The binder covered a largely helical, hydrophobic surface of Group-specific protein from Bacillus, rich in aromatic side chains and dotted with charged ones. It was an antibody Fv, made of a heavy and a light variable domain. All structures here were computed, and every effect on binding was inferred from those models rather than measured.

The target sequence was: MNKWAILSLICVPYALLTIVNEHTLEIGGSANIFWKIGLFAPLIGVLFSAGASKTYQRVMLAVFNLSYYFALYIYMIYTF

The starting Fv was: VH: EVKLLESGPGLVAPSESLSITCTISGFSHTIGYVSWIRQPPGKGLEWLGVIGLYGGTTFNSLFKSRLSITRDNSKSQVFLEMDSLQTDDTAMYYCAKYNPLFGFQYWGQGTSVTVSS VL: EIVMTQSPKFMSTSIGDRVNITCKATQNVFFFLTWYQQKPGQSPQALIFLAAGRFTGVPARFTGSGSGTDFTLTINNVKSEDLADYFCLQDFSYPLTFGSGTKLEIK

Backbone model:
Amino acid sequence: MNKWAILSLICVPYALLTIVNEHTLEIGGSANIFWKIGLFAPLIGVLFSAGASKTYQRVMLAVFNLSYYFALYIYMIYTF
Amino acid sequence: EVKLLESGPGLVAPSESLSITCTISGFSHTIGYVSWIRQPPGKGLEWLGVIGLYGGTTFNSLFKSRLSITRDNSKSQVFLEMDSLQTDDTAMYYCAKYNPLFGFQYWGQGTSVTVSS
Amino acid sequence: EIVMTQSPKFMSTSIGDRVNITCKATQNVFFFLTWYQQKPGQSPQALIFLAAGRFTGVPARFTGSGSGTDFTLTINNVKSEDLADYFCLQDFSYPLTFGSGTKLEIK
Repeated sequence: MNKWAILSLICVPYALLTIVNEHTLEIGGSANIFWKIGLFAPLIGVLFSAGASKTYQRVMLAVFNLSYYFALYIYMIYTF
Repeated sequence: EVKLLESGPGLVAPSESLSITCTISGFSHTIGYVSWIRQPPGKGLEWLGVIGLYGGTTFNSLFKSRLSITRDNSKSQVFLEMDSLQTDDTAMYYCAKYNPLFGFQYWGQGTSVTVSS
Repeated sequence: EIVMTQSPKFMSTSIGDRVNITCKATQNVFFFLTWYQQKPGQSPQALIFLAAGRFTGVPARFTGSGSGTDFTLTINNVKSEDLADYFCLQDFSYPLTFGSGTKLEIK
């Protein structure tokens, strides 16, 4: 994988860490700006996916980054 | 359906303390994040603070020296304590469930607190 | 602290009219803005989330738009039951702050 594909792949783990950081540090009740800024990371990940060398990589990485938002929606409805 | 109900003293003498209880029911998993918001008569809404899933709190800096928010998950209750009340603390006090993505979806009906001698 | 300023402060309108209520933030809040309706003698009720999304049960005549620092709540085809105060909320950054409010009256 080239550098753009790797950058696209890490955007979701980064966004997940911002949510885990809120819960594991018990900074509860914060409108945690780290995870709210982290909401932009998978969008940036979609942009990075366009730089992947193979067409199937571009498509799969874009879908991977967008799937974060479906999972987040379910999590927020279920938990809160 | 989620319901919140505030229970408070109604009338408080100046310099005394306020204690309000929020009782939450109808939630599917946890009582979640709970925030306290007040509204002075004829005025806008003032955010006081919020308590998270595990008891962490954040307060509005204008009030933080006088505020305490705690929770009792076994009773599904959240508590507001405010010290050194003055007449300008007269307001309707609300508890509301806070969703960090969707804001305040569920509000209690409020409890009126009047500070007078 | 992010200050949220609404305009107009007061509006009197007729049934069937279109109303625009604006909310301006002193700092970028991206799309972390919620609109509320408060009818006389009631607690606030949520209308719009994330600047533009309608909560379930909110009539389609309520629409939200904007991002960053400038936001608009539009009420199309105003009805008599829309008599209320309207508030925005930013929840991007602590302290959470509400807008100054707009009182809507029906002629």

Numbering runs sequentially along each chain and follows no antibody scheme. Binder residues are marked heavy or light, and unmarked residues belong to the target. Each step was compared with the baseline, the best design up to that point.

Step 1 was heavy T57R with light F32D. Heavy Thr57, in CDR-H2, had no steady contact, while light Phe32, in CDR-L1, lay against Lys36 and Leu39. The bottom line was much poorer predicted binding, and the baseline stayed. The complex could not be modelled reliably. A carboxylate might have seemed a good partner for lysine, but it probably could not replace a ring covering both the leucine and the lysine's hydrocarbon stem.

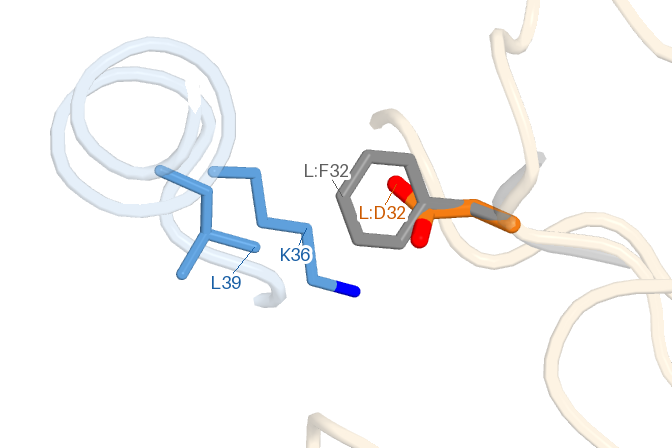
Light F32D beside Lys36 and Leu39, with the variant laid onto the earlier design's pose, the old side chain gray, the new one orange and target residues blue. In every panel, a dashed line is a polar contact in that particular model; the text follows the consensus of the predictions, so the two can differ.

Step 2 paired heavy V50A, at a CDR-H2 position with no regular target contact, with light F32L, again replacing the ring on Lys36 and Leu39. Predicted binding fell sharply, and both changes were dropped. No dependable pose emerged. Hydrophobicity alone may not have been enough at light position 32, though the smaller heavy Ala50 could also have disturbed the Fv itself.

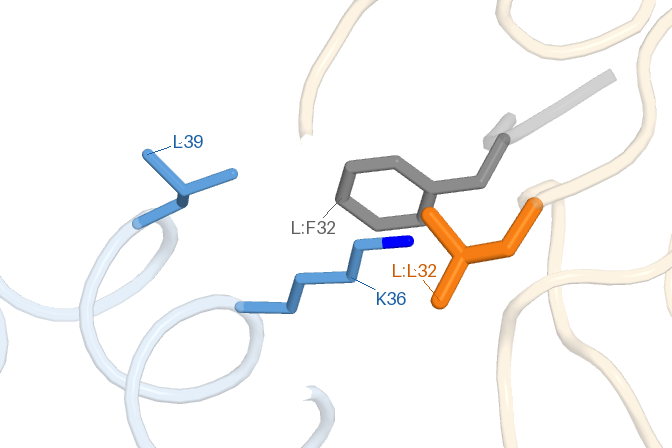
Light F32L with the target's Lys36 and Leu39.

Step 3 combined heavy N99R and light F31D. Heavy Asn99, in CDR-H3, hydrogen-bonded to the Met76 backbone and rested on Phe80, and light Phe31 touched Phe40. The pair seemed to hurt modelled binding badly and was discarded. The binder's placement became uncertain, possibly because both changes brought charge up against aromatic side chains.

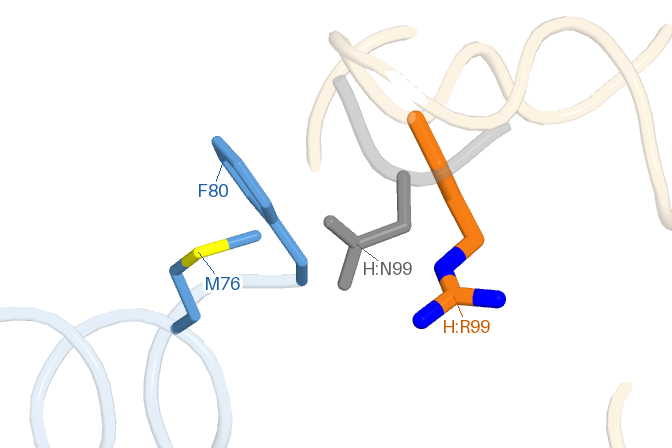
Heavy N99R with Met76 and Phe80.

Step 4 was heavy L53F/Y98D. Heavy Leu53, in CDR-H2, sat on Thr79, and heavy Tyr98 hydrogen-bonded to Lys36. On balance, predicted binding was about the same, so the baseline stood. Heavy Phe53 spread across His23, Thr79 and Phe80, and its backbone bonded to Glu26. Heavy Asp98 only grazed Phe80 and made no salt bridge to Lys36, while heavy His29 lost its hydrogen bond to Tyr78. Gains and losses may have cancelled.

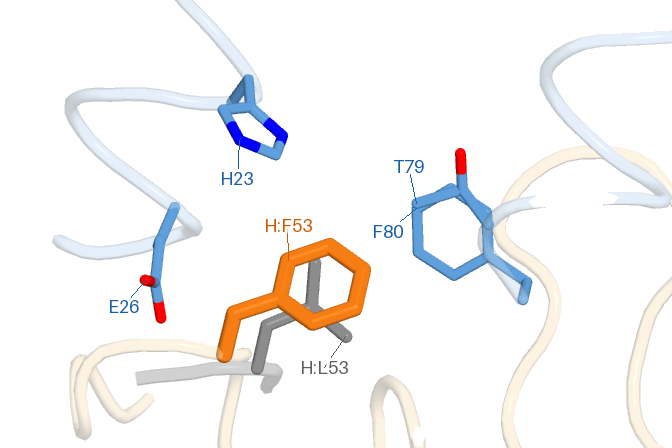
Heavy L53F among His23, Glu26, Thr79 and Phe80.

Step 5 was heavy H29Y/P100K. Heavy His29, in CDR-H1, lay on Tyr78 and hydrogen-bonded to it. Heavy Pro100 nestled against Trp35 and Phe80, with its backbone bonded to Lys36. Binding was predicted to be greatly reduced, and neither change was kept. The model gave no trustworthy arrangement. Proline restrains the backbone and offers a compact nonpolar ring, and a flexible lysine near Lys36 plausibly served neither purpose.

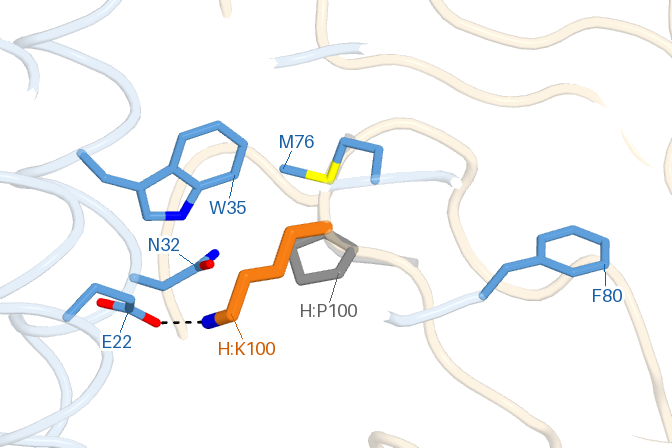
Heavy P100K with Glu22, Trp35, Met76 and Phe80.

Step 6 brought heavy P100F and light Y94V, replacing the proline on Trp35 and Phe80 and a CDR-L3 tyrosine that touched Gly29. These appeared very damaging to predicted binding and were set aside. The pose was again unresolved. Phenylalanine was nonpolar, so the proline's size or rigidity may have mattered, although the light-chain change could share the blame.

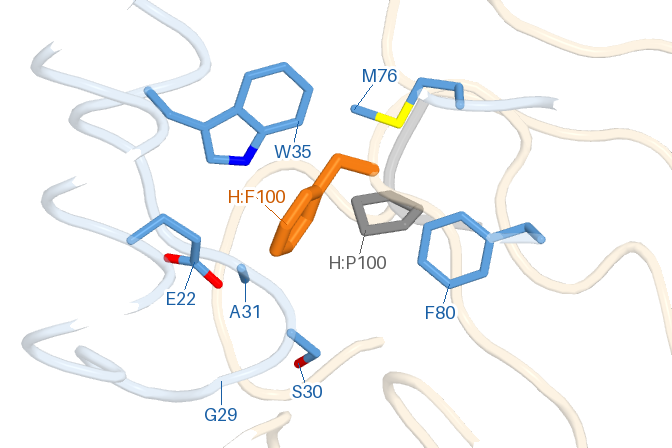
Heavy P100F with Glu22, Trp35, Met76 and Phe80.

Step 7 was heavy H29L/L101V. Heavy His29 held Tyr78, and heavy Leu101, in CDR-H3, packed against Trp35 and Met76. The net result was poorer predicted binding, leaving the baseline in place. Heavy Val101 kept both neighbors, but heavy Leu29 had no lasting contact, and heavy Lys97 lost its bond to the Phe80 backbone. New contacts from heavy Tyr33 to Glu22 and His23 apparently did not make up for these losses.

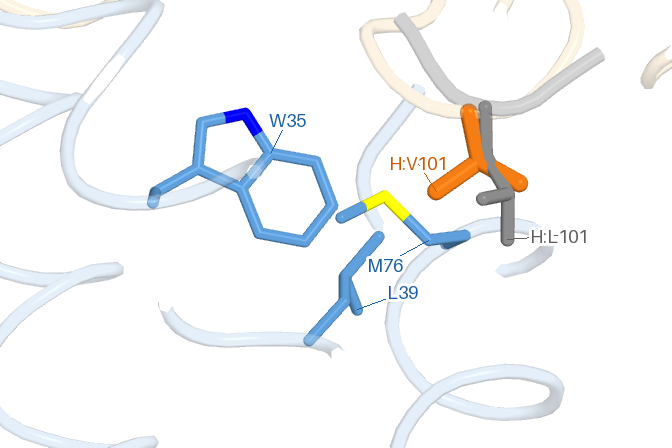
Heavy L101V with Trp35, Leu39 and Met76.

Step 8 joined heavy L101F, at the leucine on Trp35 and Met76, to light F31Y, at the ring on Phe40. Modelled binding declined, and the pair was not retained. Heavy Phe101 additionally reached Leu39 and Leu72, but light Tyr31 came away from Phe40. The salt bridge from light Asp91 to Lys36 also disappeared, as did the contact of light Phe92 with Ile37. The larger ring may have won local packing at the light chain's expense, though the added hydroxyl could also have been responsible.

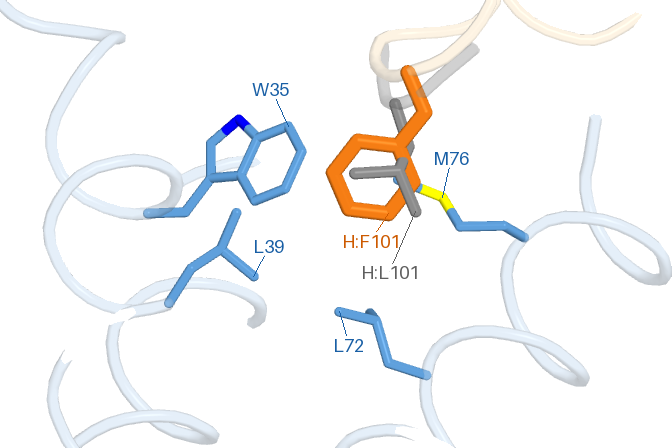
Heavy L101F with Trp35, Leu39, Leu72 and Met76.

Step 9 was heavy G52R/G56P, both in CDR-H2. Heavy Gly52 had no steady contact, and heavy Gly56 just brushed Glu26. The pair seemed to help predicted binding and became the baseline. Heavy Arg52 formed salt bridges with Glu22 and Glu26 and bonded to the Glu22 backbone, while heavy Pro56 settled on Leu25. The pose shifted, bringing heavy Tyr33 onto Glu22 and costing the hydrogen bonds of heavy Lys97 and heavy Tyr98. The likely benefit was a positive charge at an underused acidic patch, perhaps with a stiffer loop.

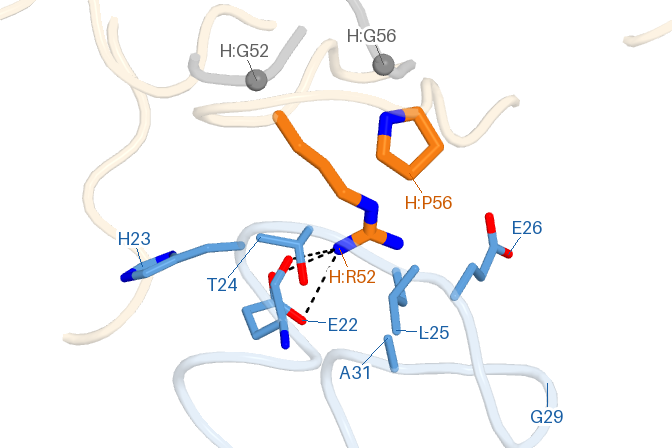
Heavy G52R/G56P with Glu22, His23, Leu25 and Glu26.

Step 10 was heavy G32Y/R52H. Heavy Gly32 skimmed Phe80, and heavy Arg52 engaged Glu22 and Glu26. The verdict was far poorer predicted binding, so the step 9 design remained. Heavy Tyr32 still hardly reached Phe80, heavy His52 made no stable contact, and CDR-H1 lost bonds to the backbones of Tyr78 and Glu22. Histidine, shorter and mostly neutral, probably could not do arginine's job.

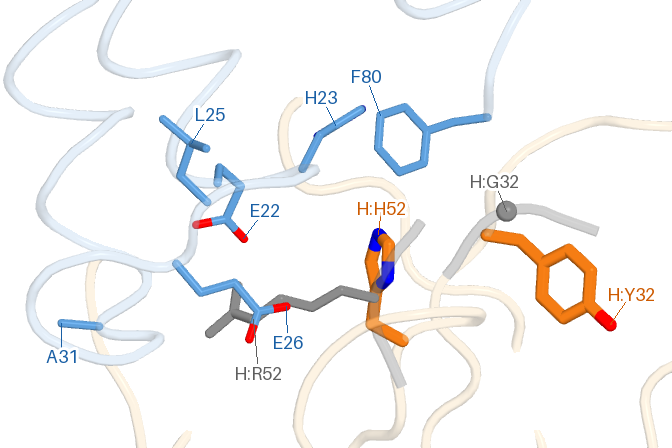
Heavy G32Y/R52H with Glu22, His23, Glu26 and Phe80.

Step 11 was heavy P100E/F102Y. Heavy Pro100 still sat on Trp35 and Phe80, and heavy Phe102 on Tyr73 and Met76. Expected binding dropped steeply, and the changes were rejected. No convincing pose was found. Positive, aromatic and negative replacements for the proline had now all accompanied this result, suggesting a need for its shape, although none was tested alone.

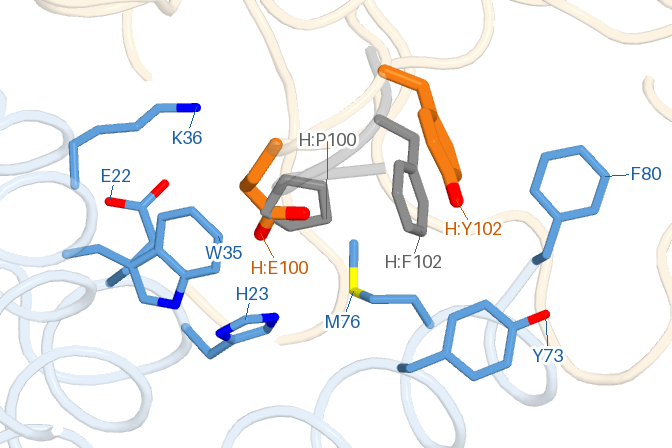
Heavy P100E/F102Y with Trp35, Lys36, Tyr73, Met76 and Phe80.

Step 12 combined heavy T30S and light S93D. Both old residues were marginal, heavy Thr30 near Thr79 and light Ser93 near Ser30 and Asn32. The changes appeared to improve modelled binding and were carried into a new baseline. Heavy Ser30 stayed marginal, while light Asp93 lay against Phe34. Heavy Arg52 gave up its Glu26 salt bridge but packed on His23 and Leu25, and heavy Phe102 reached Ile77. An aspartate beside an aromatic ring did not readily explain the gain, which may have come from the wider repacking.

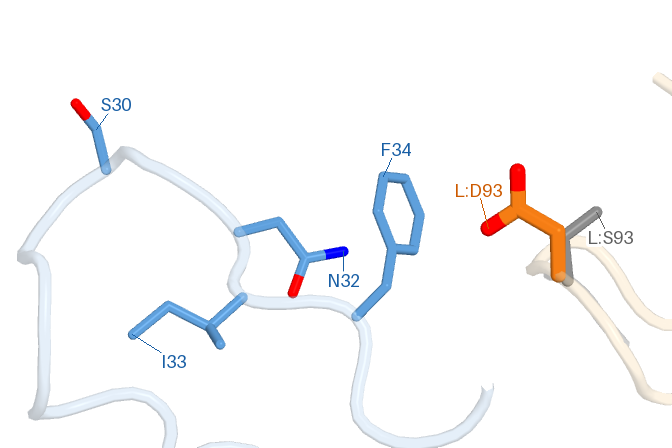
Light S93D with Ser30, Asn32, Ile33 and Phe34.

Step 13 was heavy Y33M/P56A. Heavy Tyr33 hydrogen-bonded to Glu22 and His23 and packed on both and on Phe80. Heavy Pro56 covered Thr24 and Leu25. Overall, predicted binding was much poorer, and the baseline held. Heavy Met33 kept only Phe80, and heavy Ala56 scarcely met Thr24. Methionine lacked the hydroxyl and alanine the ring, which probably loosened the hold on this whole stretch.

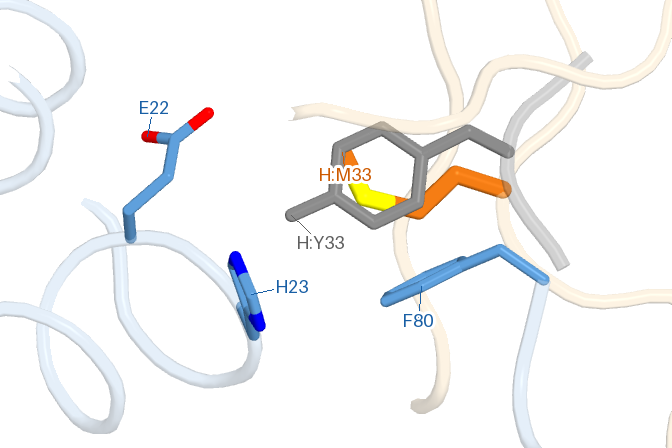
Heavy Y33M with Glu22, His23 and Phe80.

Step 14 paired heavy P56N with light Y94R. Heavy Pro56 lay on Thr24 and Leu25, and light Tyr94 by then packed on Glu22 and hydrogen-bonded to it. Binding was predicted to weaken, and both changes were left behind. Heavy Asn56 bonded to Glu26 and light Arg94 formed a salt bridge with Glu22, but both gave up their earlier packing, and heavy Tyr33 lost its bond to the Glu22 backbone. Extra polar pairing apparently did not replace close fit.

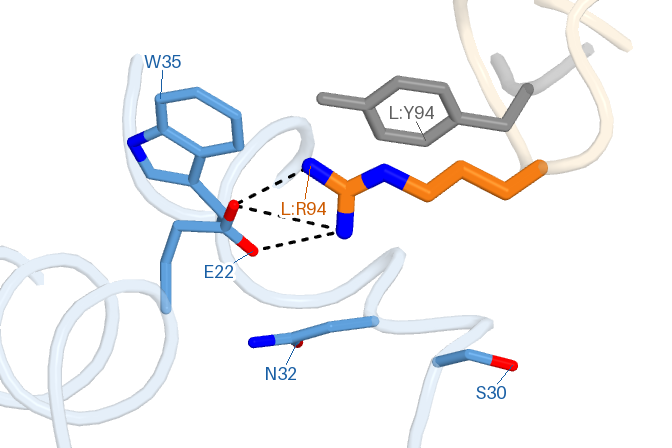
Light Y94R with Glu22, Ser30, Asn32 and Trp35.

Step 15 was heavy L53F with light F32V. In this baseline heavy Leu53 touched His23 and Phe80, and light Phe32 still covered Lys36 and Leu39. The pair seemed to hurt predicted binding and was not adopted. Heavy Phe53 added Thr79, but light Val32 no longer reached Leu39, and heavy Tyr54 slipped off His23. Since L53F had been part of a neutral step earlier, the smaller light-chain residue was the likelier cause, though the baseline had changed since then.

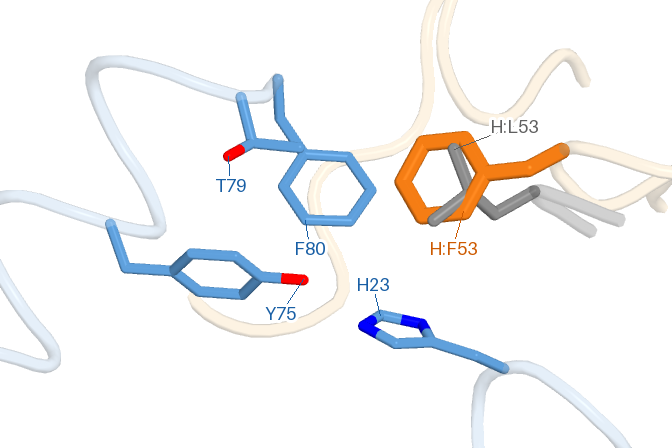
Heavy L53F with His23, Tyr75, Thr79 and Phe80.

Step 16 was heavy L53M/L101N, replacing the leucine on His23 and Phe80 and the one on Trp35 and Met76. The upshot was a large loss of predicted binding, with no change of baseline. Heavy Met53 traded His23 for Thr79. Heavy Asn101 kept the same neighbors, but burying its polar amide among them was probably costly. Contacts from heavy His29 to the Tyr78 backbone and from heavy Phe102 to Ile77 were also lost.

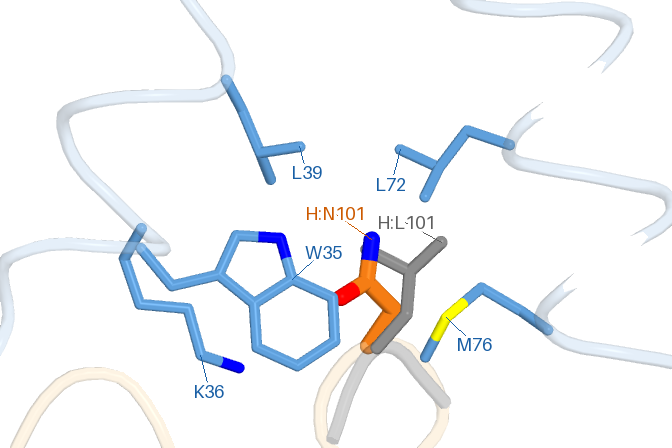
Heavy L101N with Trp35, Leu39, Leu72 and Met76.

Step 17 was heavy L53N/Y54R. Heavy Leu53 rested on His23 and Phe80, and heavy Tyr54 on His23 and Thr24. Computed binding was greatly reduced, and the changes were discarded. Heavy Asn53 only brushed Thr79, and heavy Arg54 found no steady partner. This side of CDR-H2 seemed to need packing around His23, which neither polar replacement supplied.

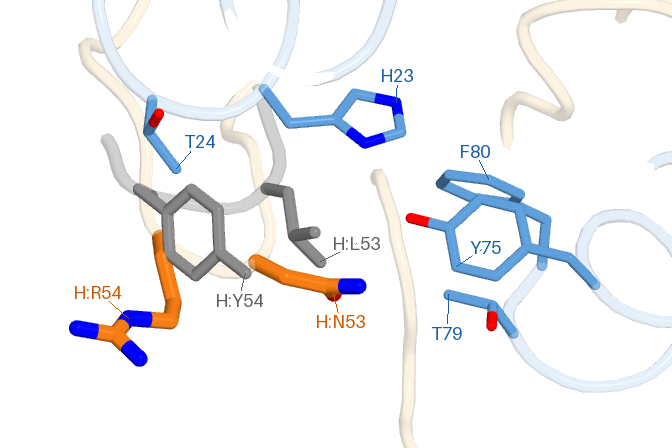
Heavy L53N/Y54R with His23, Thr24, Thr79 and Phe80.

The best design overall came from step 12 and carried heavy T30S/G52R/G56P and light S93D. It was predicted to bind far better than the start, and its interface was modelled with confidence.

Its sequence was: VH: EVKLLESGPGLVAPSESLSITCTISGFSHSIGYVSWIRQPPGKGLEWLGVIRLYGPTTFNSLFKSRLSITRDNSKSQVFLEMDSLQTDDTAMYYCAKYNPLFGFQYWGQGTSVTVSS VL: EIVMTQSPKFMSTSIGDRVNITCKATQNVFFFLTWYQQKPGQSPQALIFLAAGRFTGVPARFTGSGSGTDFTLTINNVKSEDLADYFCLQDFDYPLTFGSGTKLEIK

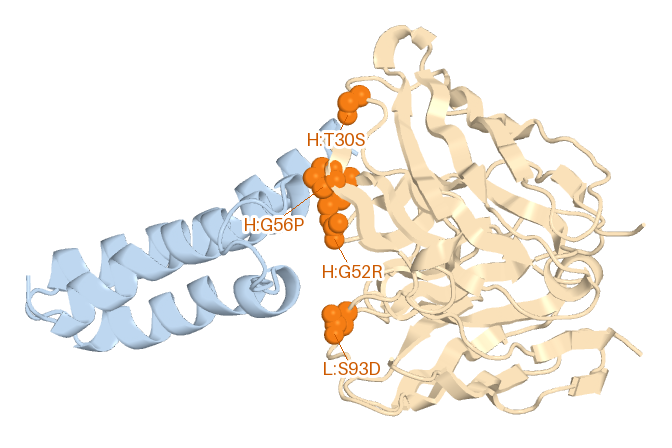
The whole final complex, with the target pale blue, the binder pale orange and the side chains that differ from the start as orange spheres.

The predictions favored a nonpolar core in CDR-H3, with compact heavy Pro100 on Trp35 and Phe80, medium-sized heavy Leu101 on Trp35 and Met76, and aromatic heavy Phe102 on Tyr73 and Ile77. Heavy Asn99 and heavy His29 added hydrogen bonds to the target backbone. On the light chain, they favored phenylalanines at positions 30, 32 and 92 over the surface from Lys36 to Phe40, with light Asp91 pairing with Lys36 and light Asp93 beside Phe34.

Around Glu22, the models preferred a long positive side chain at heavy position 52 and tyrosines at heavy 33 and light 94. The neighboring His23 to Leu25 stretch suited a hydrophobic residue at heavy 53, tyrosine at heavy 54 and proline at heavy 56. Because changes always came in pairs, these individual preferences remained inferences. The predictions argued against replacing heavy Pro100, shrinking light Phe32, putting polar or charged groups on the hydrophobic patches, and trading established packing for an extra salt bridge.